# A minibinder interface on a MarR family regulator

This site asks a binder to cover leucines and tyrosines while also accommodating charged side chains and exposed backbone groups right beside them. Burying nonpolar surface is generally favorable, but stripping water from a polar group carries a cost unless a new partner takes its place. The target is a bacterial MarR family winged helix-turn-helix transcriptional regulator, and the binder is a helical minibinder of 85 residues.

Target sequence: MYKPLLDKIGVTYPQYLALLVLWEHGRVSVKKMGELLYLDSGTLTPMLKRMQEQGLVICERSQEDERVVLVSLTEKGASLRDKA

Starting binder: MSERRKKMFLRTIRLLRRVLDALRDFIREHGLSDELYREVESLFSALDDIRRAVVNGEGSDEEIEAMLKSLRERIGRLMEKVARQ

A model of the two together, with the target as the first chain:
Amino acid sequence: MYKPLLDKIGVTYPQYLALLVLWEHGRVSVKKMGELLYLDSGTLTPMLKRMQEQGLVICERSQEDERVVLVSLTEKGASLRDKA
Amino acid sequence: MSERRKKMFLRTIRLLRRVLDALRDFIREHGLSDELYREVESLFSALDDIRRAVVNGEGSDEEIEAMLKSLRERIGRLMEKVARQ
């Protein structure tokens, strides 16, 4: 793990990749994030749940299709962009 | 490959480049070994090779995806190596 940089923002490498996606693309589906990162749902779902518990992201079901989960940044998650 | 797939690949490439930029800047700022710096430059070169293949429409979608997954993993291993410094 790239500890000094990642310790500065307090996230793991995969979490940093997820933040990069969200900082550039804003609100995205979990499916789209998986496509961009080449990570399957078995890896992404627990990671995003942990990030939500840390207050970095919000995961919510789409009103248009409940099978779609959308991910967006909190103010805390958005503010980390300045440190990275 | 379709224009949609090409745009998706290029987005992933841009994301990985940002990670490499950060890693290179860190190695330089902290005066880490020349070996680590050369490893980062090798990963930039590999990323540029993939970018050119995507732009030129060379390789199947599956081949490009495999190269990007491999590069993502290589970047992760270098990050672990740097963390041991």
């Amino acid at each position: 793990m790239y500890k000094p940089l990642l310790d500065k923002i307090g996230v793991t490498y995969p979490q940093y990749l997820a933040l990069l996606v969200l900082w550039e693309h804003g609100r995205v589906s979990v499916k789209k994030m998986g496509e961009l990162l080449y990570l399957d749902s078995g890896t992404l779902t627990p990671m995003l749940k942990r990030m939500q518990e840390q207050g970095l992201v919000i995961c919510e079901r789409s009103q248009e299709d409940e099978r779609v989960v959308l991910v967006s940044l909190t103010e805390k998650g958005a503010s980390l962009r300045d440190k990275a | 490959m379709s224009e949609r797939r090409k745009k998706m690949f290029l987005r992933t490439i841009r994301l990985l480049r940002r990670v490499l930029d950060a890693l290179r800047d860190f190695i330089r700022e902290h005066g880490l070994s020349d070996e680590l710096y050369r490893e980062v430059e090798s990963l930039f070169s590999a990323l540029d090779d993939i970018r050119r293949a995507v732009v030129n429409g060379e390789g199947s979608d599956e081949e490009i995806e495999a190269m990007l997954k491999s590069l993502r993993e290589r970047i992760g291993r270098l990050m672990e190596k740097v963390a041991r410094q």

All structures here are computed, and every effect on binding is a judgment drawn from a modelled interface rather than a measurement.

At the start, binder helix 1 runs across the target from Lys32, Glu35 and Leu36, past Leu20 and Tyr16, to Pro4. Binder helix 3 meets the target's Tyr38, Tyr13 and N-terminal segment. Each step makes one swap in the incumbent, the best design so far.

## The charged edge and the target's N-terminal segment

Step 1. Binding after the swap of methionine 8 to glutamate is predicted to be far weaker. Binder Met8 lies against target Lys32, Glu35 and Leu36. Glutamate trades that packing for a salt bridge to Lys32 and brings its negative charge close to Glu35, while binder Arg4 ends up near the like charge of Lys32. The bridge probably cannot repay the repulsion and lost packing.

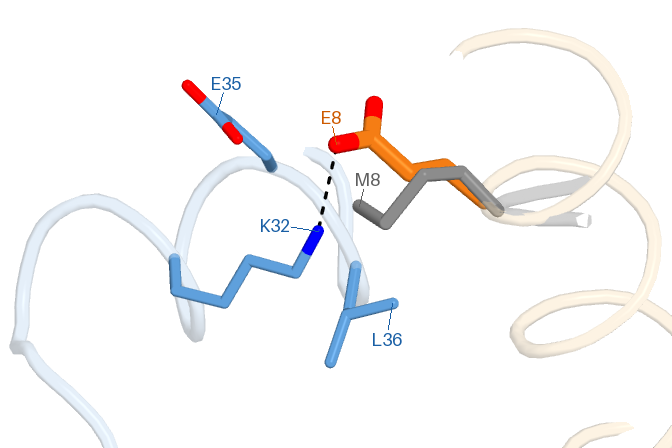
Binder methionine 8 (gray) to glutamate (orange), with target Lys32, Glu35 and Leu36 in blue. Here and below, any dashes link polar atoms that lie close in one sampled model; the discussion ignores those that don't recur across predictions.

Step 2. Note on glutamate 80 to valine: predicted binding goes down. Neither side chain keeps a steady hold on the target, so the contacts do not explain the loss. Valine's lower preference for helices is one possible cause.

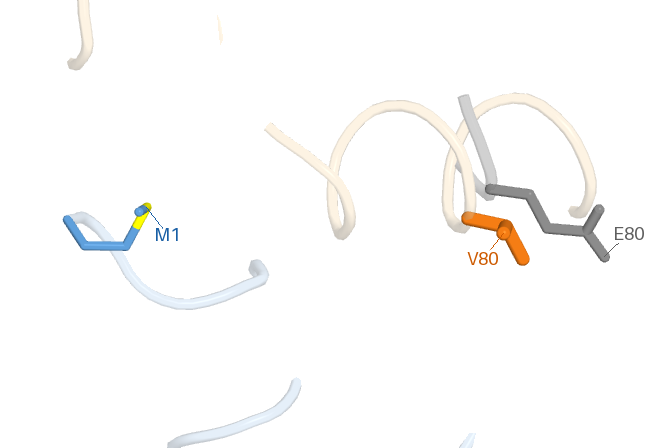
Binder glutamate 80 to valine, with target Met1.

Step 3. Here's my read on phenylalanine 26 to methionine: a predicted gain in affinity. Binder Phe26 rests on target Pro4, whereas methionine reaches both Pro4 and Tyr2. The binder's C-terminal end also engages Tyr2, through a backbone hydrogen bond from Val82 and packing by Gln85. A flexible side chain may let this region fit together better than a rigid ring does. Met26 joins the incumbent.

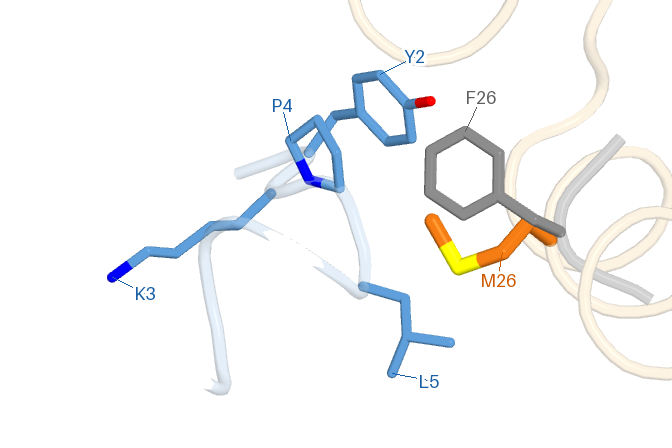
Binder phenylalanine 26 to methionine, with target Tyr2, Lys3, Pro4 and Leu5.

Step 4. Due to the swap of alanine 83 to leucine, the modelled interaction is severely undermined. Leucine keeps alanine's contact with target Pro4 and adds Leu6. However, binder Met26 leaves target Tyr2 and Pro4, and binder Val82 loses its hydrogen bond to Tyr2. Leucine seems to win its packing at its neighbors' expense.

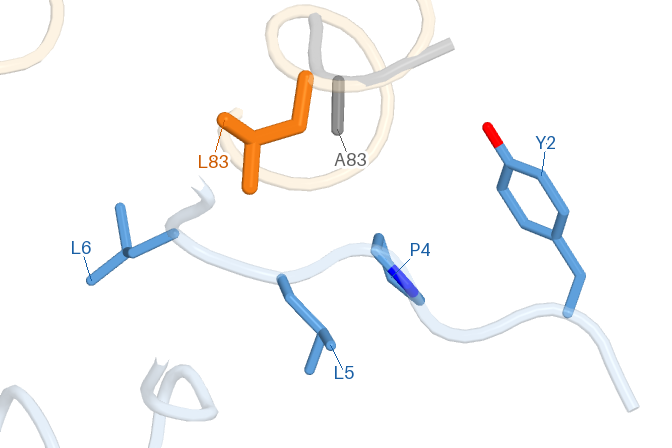
Binder alanine 83 to leucine, with target Tyr2, Pro4, Leu5 and Leu6.

Step 5. Once methionine 8 to glutamate is made again, now alongside Met26, the predicted interaction is weakened. Packing again gives way to a salt bridge with target Lys32 and a like charge near Glu35. Binder Met26 picks up target Leu5, evidently without making up the difference.

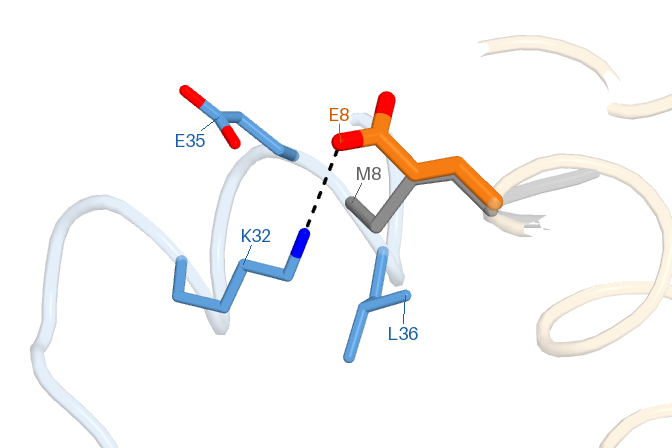
Binder methionine 8 to glutamate, with target Lys32, Glu35 and Leu36.

## Around target Tyr13 and Leu36

Step 6. For the glycine 76 to leucine variant, the interface is predicted to bind far worse. Binder Gly76 only grazes target Tyr13, and with leucine the complex has no reliable modelled arrangement. The lack of a side chain may be what lets helix 3 approach the target so closely.

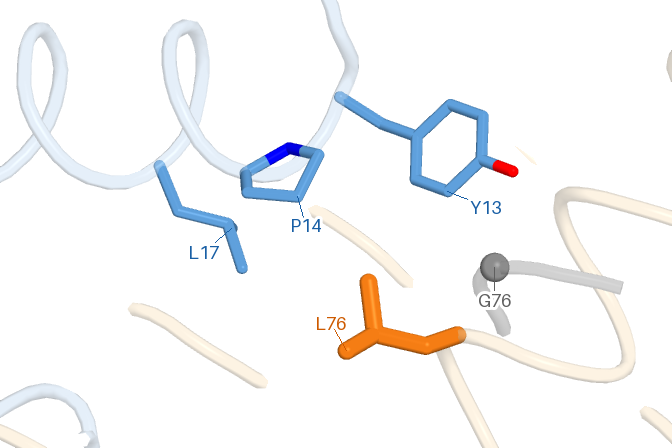
Binder glycine 76 to leucine, with target Tyr13, Pro14 and Leu17.

Step 7. Binding after the swap of arginine 11 to threonine is predicted to be stronger. Binder Arg11 touches target Leu36 but holds a positive charge near Lys32. Threonine keeps the Leu36 contact without the charge, which probably relieves repulsion. Elsewhere, binder Arg18 settles against target Leu20, and binder Phe9 leaves target Tyr38. Thr11 is carried forward.

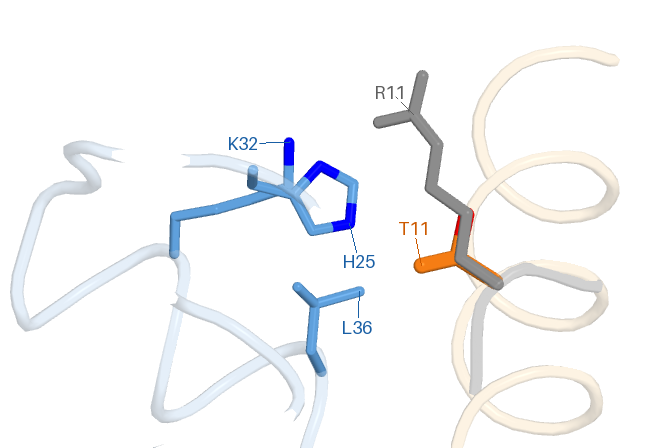
Binder arginine 11 to threonine, with target His25, Lys32 and Leu36.

Step 8. Note on leucine 16 to arginine: computed binding drops steeply. Binder Leu16 makes only glancing contact with target Tyr13 and Leu17, yet the arginine variant cannot be placed on the target with confidence. Leucine's shape may support the binder's own packing beneath the interface, though the contacts do not establish this.

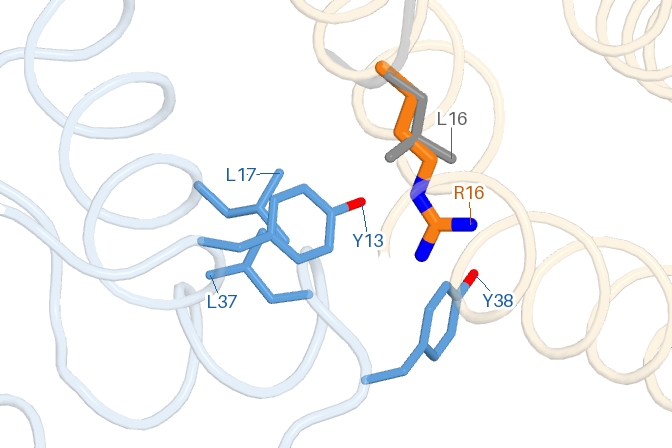
Binder leucine 16 to arginine, laid onto the earlier design's pose, with target Tyr13, Leu17, Leu37 and Tyr38.

Step 9. My read on arginine 72 to glutamine: probably no real difference in predicted affinity. Binder Arg72 lies against target Tyr13 and Leu17, makes a backbone hydrogen bond to Tyr13, and bonds to the backbone of Leu37 and Tyr38. Glutamine keeps all of this except the Tyr38 bond and adds a hydrogen bond to Tyr13, while binder Lys69 gains contact with Tyr38. The exchange looks even, and the incumbent keeps Arg72.

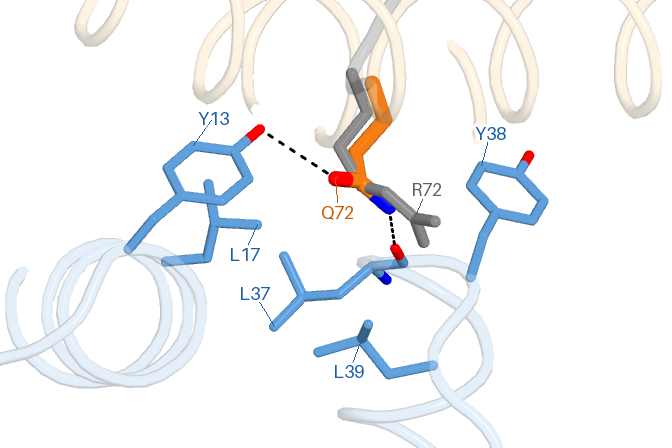
Binder arginine 72 to glutamine, with target Tyr13, Leu17, Leu37 and Tyr38.

## The target's tyrosines and neighboring backbone

Step 10. Due to the swap of glutamine 85 to asparagine, the computed interaction is undermined. Binder Gln85 leans on target Tyr2, which asparagine scarcely reaches. Both carry an amide, so the missing methylene group is the likely cause.

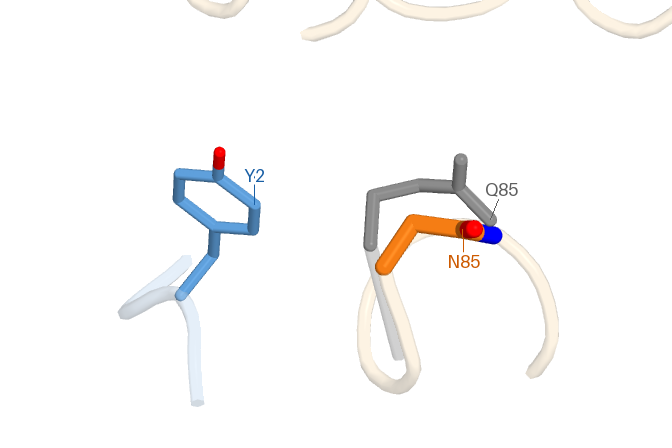
Binder glutamine 85 to asparagine, with target Tyr2.

Step 11. Once leucine 68 is changed to tyrosine, the interaction is predicted to be greatly weakened. Either side chain contacts target Tyr38. Binder Phe9 and Lys69 now touch that ring too, while binder Arg18 loses target Leu20. The bulkier residue may shift how the helices sit, but the contacts do not clearly account for so large a loss.

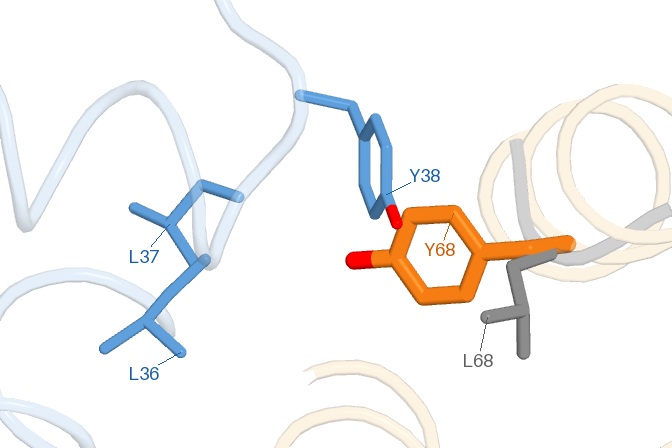
Binder leucine 68 to tyrosine, with target Leu36, Leu37 and Tyr38.

Step 12. For the leucine 16 to valine variant, the interface is expected to bind far worse. Leucine only brushes target Tyr13 and Leu17, and replacing it again leaves no dependable bound structure. Since valine is also nonpolar, hydrophobicity alone appears insufficient here. Leucine's length and shape probably matter too.

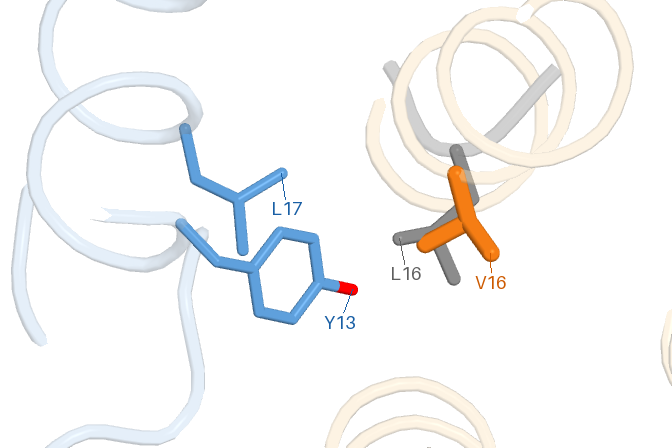
Binder leucine 16 to valine, with target Tyr13 and Leu17.

Step 13. Binding after the swap of threonine 12 to glutamine is computed to be much weaker. Binder Thr12 hydrogen-bonds to the backbone of target Leu36, and with glutamine the binder's placement becomes uncertain. A backbone partner has little freedom to move, so a longer polar side chain may be unable to stand in for the short hydroxyl.

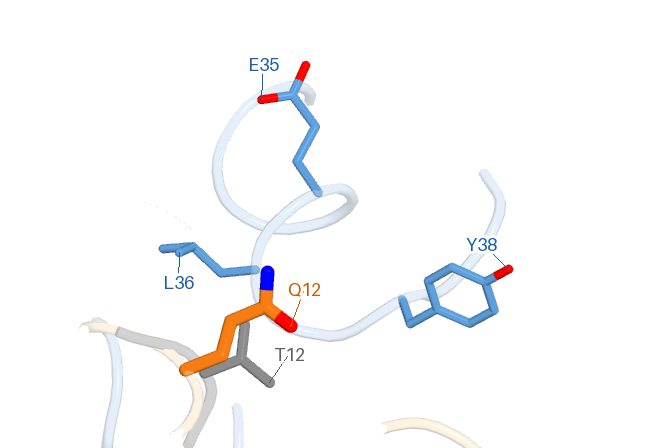
Binder threonine 12 to glutamine, with target Glu35, Leu36 and Tyr38.

## The rim and the length of binder helix 3

Step 14. Note on arginine 4 to glycine: predicted binding stays put. The salt bridge from binder Arg4 to target Glu35 disappears, and binder Lys69 gains contact with target Tyr38. Water competes well for peripheral charges, which may make this bridge worth little. The incumbent retains Arg4.

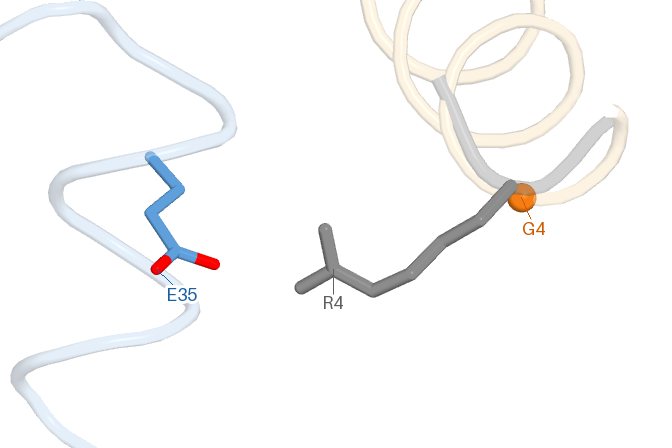
Binder arginine 4 to glycine, with target Glu35.

Step 15. Here's my read on aspartate 61 to proline: probably no real change in modelled affinity. Neither residue has a lasting target contact, and binder Lys69 again meets target Tyr38. Proline is often tolerated at the beginning of a helix, as it seems to be here in helix 3. Asp61 stays.

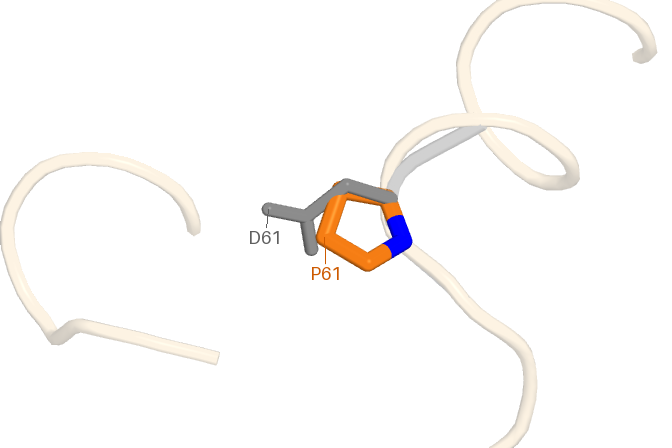
Binder aspartate 61 to proline, with no target residue near enough to draw.

Step 16. Due to the swap of glycine 76 to tryptophan, the predicted interaction is badly undermined. Where glycine hardly meets target Tyr13, tryptophan presses against both Tyr13 and Pro14. But binder Arg72 loses its backbone hydrogen bond to Tyr13 and its packing against target Leu17. Together with the leucine result, this suggests that bulk at position 76 unseats helix 3.

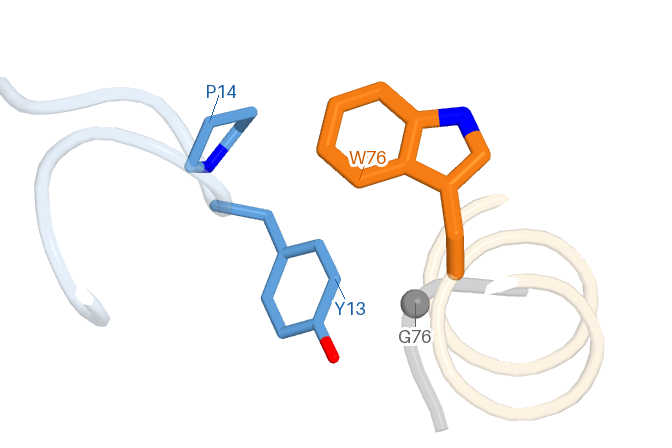
Binder glycine 76 to tryptophan, with target Tyr13 and Pro14.

Step 17. Once arginine 4 is changed to glutamine, the modelled interaction remains about as strong as the incumbent's. As with glycine, the bridge to target Glu35 goes and binder Lys69 touches target Tyr38. This supports the view that the bridge is dispensable, though the swap is not kept.

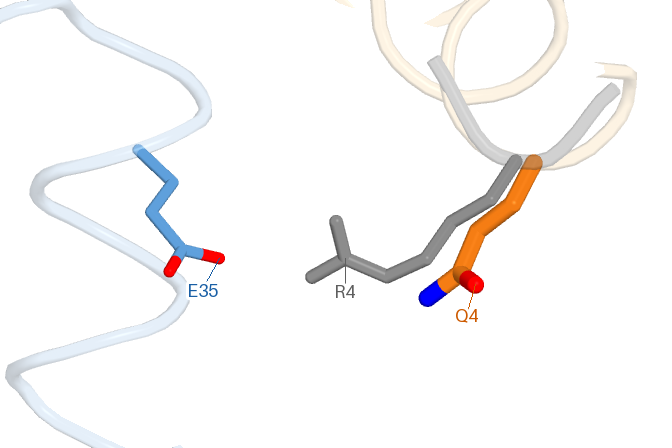
Binder arginine 4 to glutamine, with target Glu35.

Step 18. For the alanine 83 to glutamine variant, the interface is predicted to bind better. Glutamine keeps the contact with target Pro4, adds Leu6, and hydrogen-bonds to the backbone of Leu5 and Leu6. Leucine at this position reaches the same side chains but fares far worse. The difference probably lies in an amide that satisfies the backbone without costing neighboring contacts. Gln83 enters the incumbent.

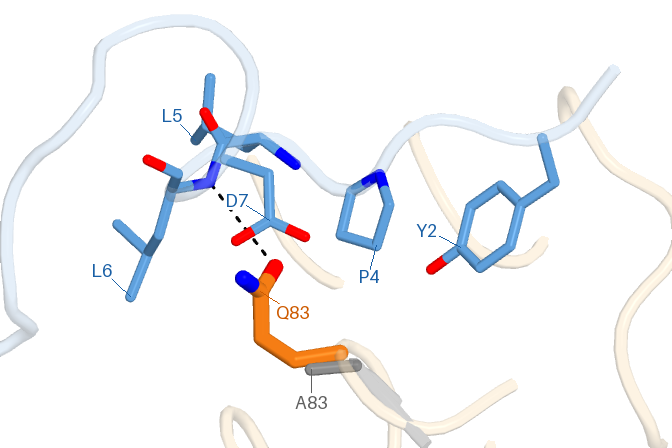
Binder alanine 83 to glutamine, with target Pro4, Leu5 and Leu6.

Step 19. Binding after the swap of lysine 69 to arginine is predicted to be about the same. Both side chains lie along target Tyr38, and arginine adds a hydrogen bond to its backbone. That bond may do little more than replace one to water. Lys69 stays.

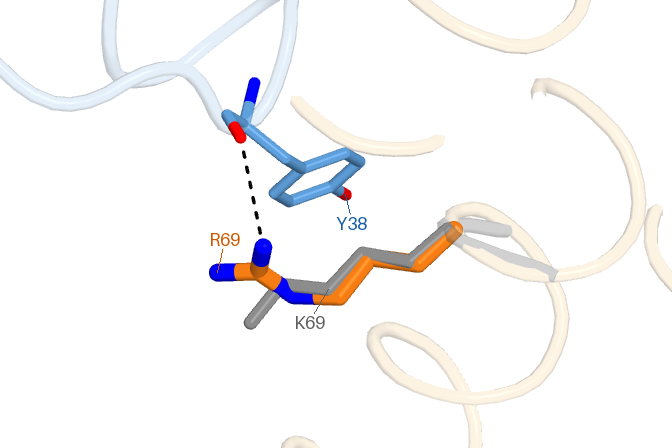
Binder lysine 69 to arginine, with target Tyr38.

## The interface as a whole

The best design is the incumbent from step 18, which combines phenylalanine 26 to methionine, arginine 11 to threonine and alanine 83 to glutamine. It is predicted to bind far better than the start, and its interface is modelled with confidence. In this complex, binder Met26 rests on target Leu5, while binder His30, Val82 and Gln85 engage target Tyr2.

Final binder: MSERRKKMFLTTIRLLRRVLDALRDMIREHGLSDELYREVESLFSALDDIRRAVVNGEGSDEEIEAMLKSLRERIGRLMEKVQRQ

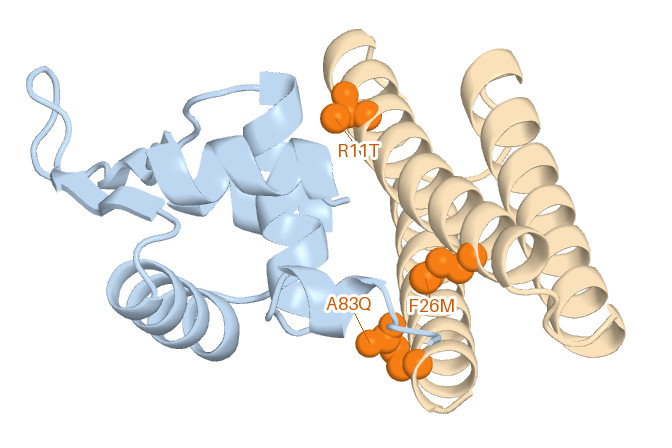
The final complex, with the target pale blue, the binder pale orange and the side chains that differ from the start as orange spheres.

On binder helix 1, the predictions favor uncharged packing beside target Lys32 and Glu35, as supplied by Met8 and Thr11. They also favor a short hydroxyl side chain at position 12 for the target's Leu36 backbone, leucine at 16 and flexible methionine at 26. Binder Leu15 and Val19 add nonpolar contacts, and Arg14 and Arg18 pair with target Glu24, although no step tests these positions.

On helix 3 and the tail, they favor leucine over tyrosine at 68, a long hydrogen-bond donor such as arginine or glutamine at 72, and glycine at 76. Glutamine suits both 83, where it bonds to the target's backbone, and 85, where it reaches target Tyr2. Binder positions 4, 61 and 69 tolerate the swaps tried.

The predictions argue against glutamate at 8, arginine at 11, bulk at 76, valine at 80 and leucine at 83. More broadly, they favor new contacts that leave neighboring ones intact, and they call for care with binder residues such as Leu16 and Gly76, which hardly touch the target yet appear important to the fit.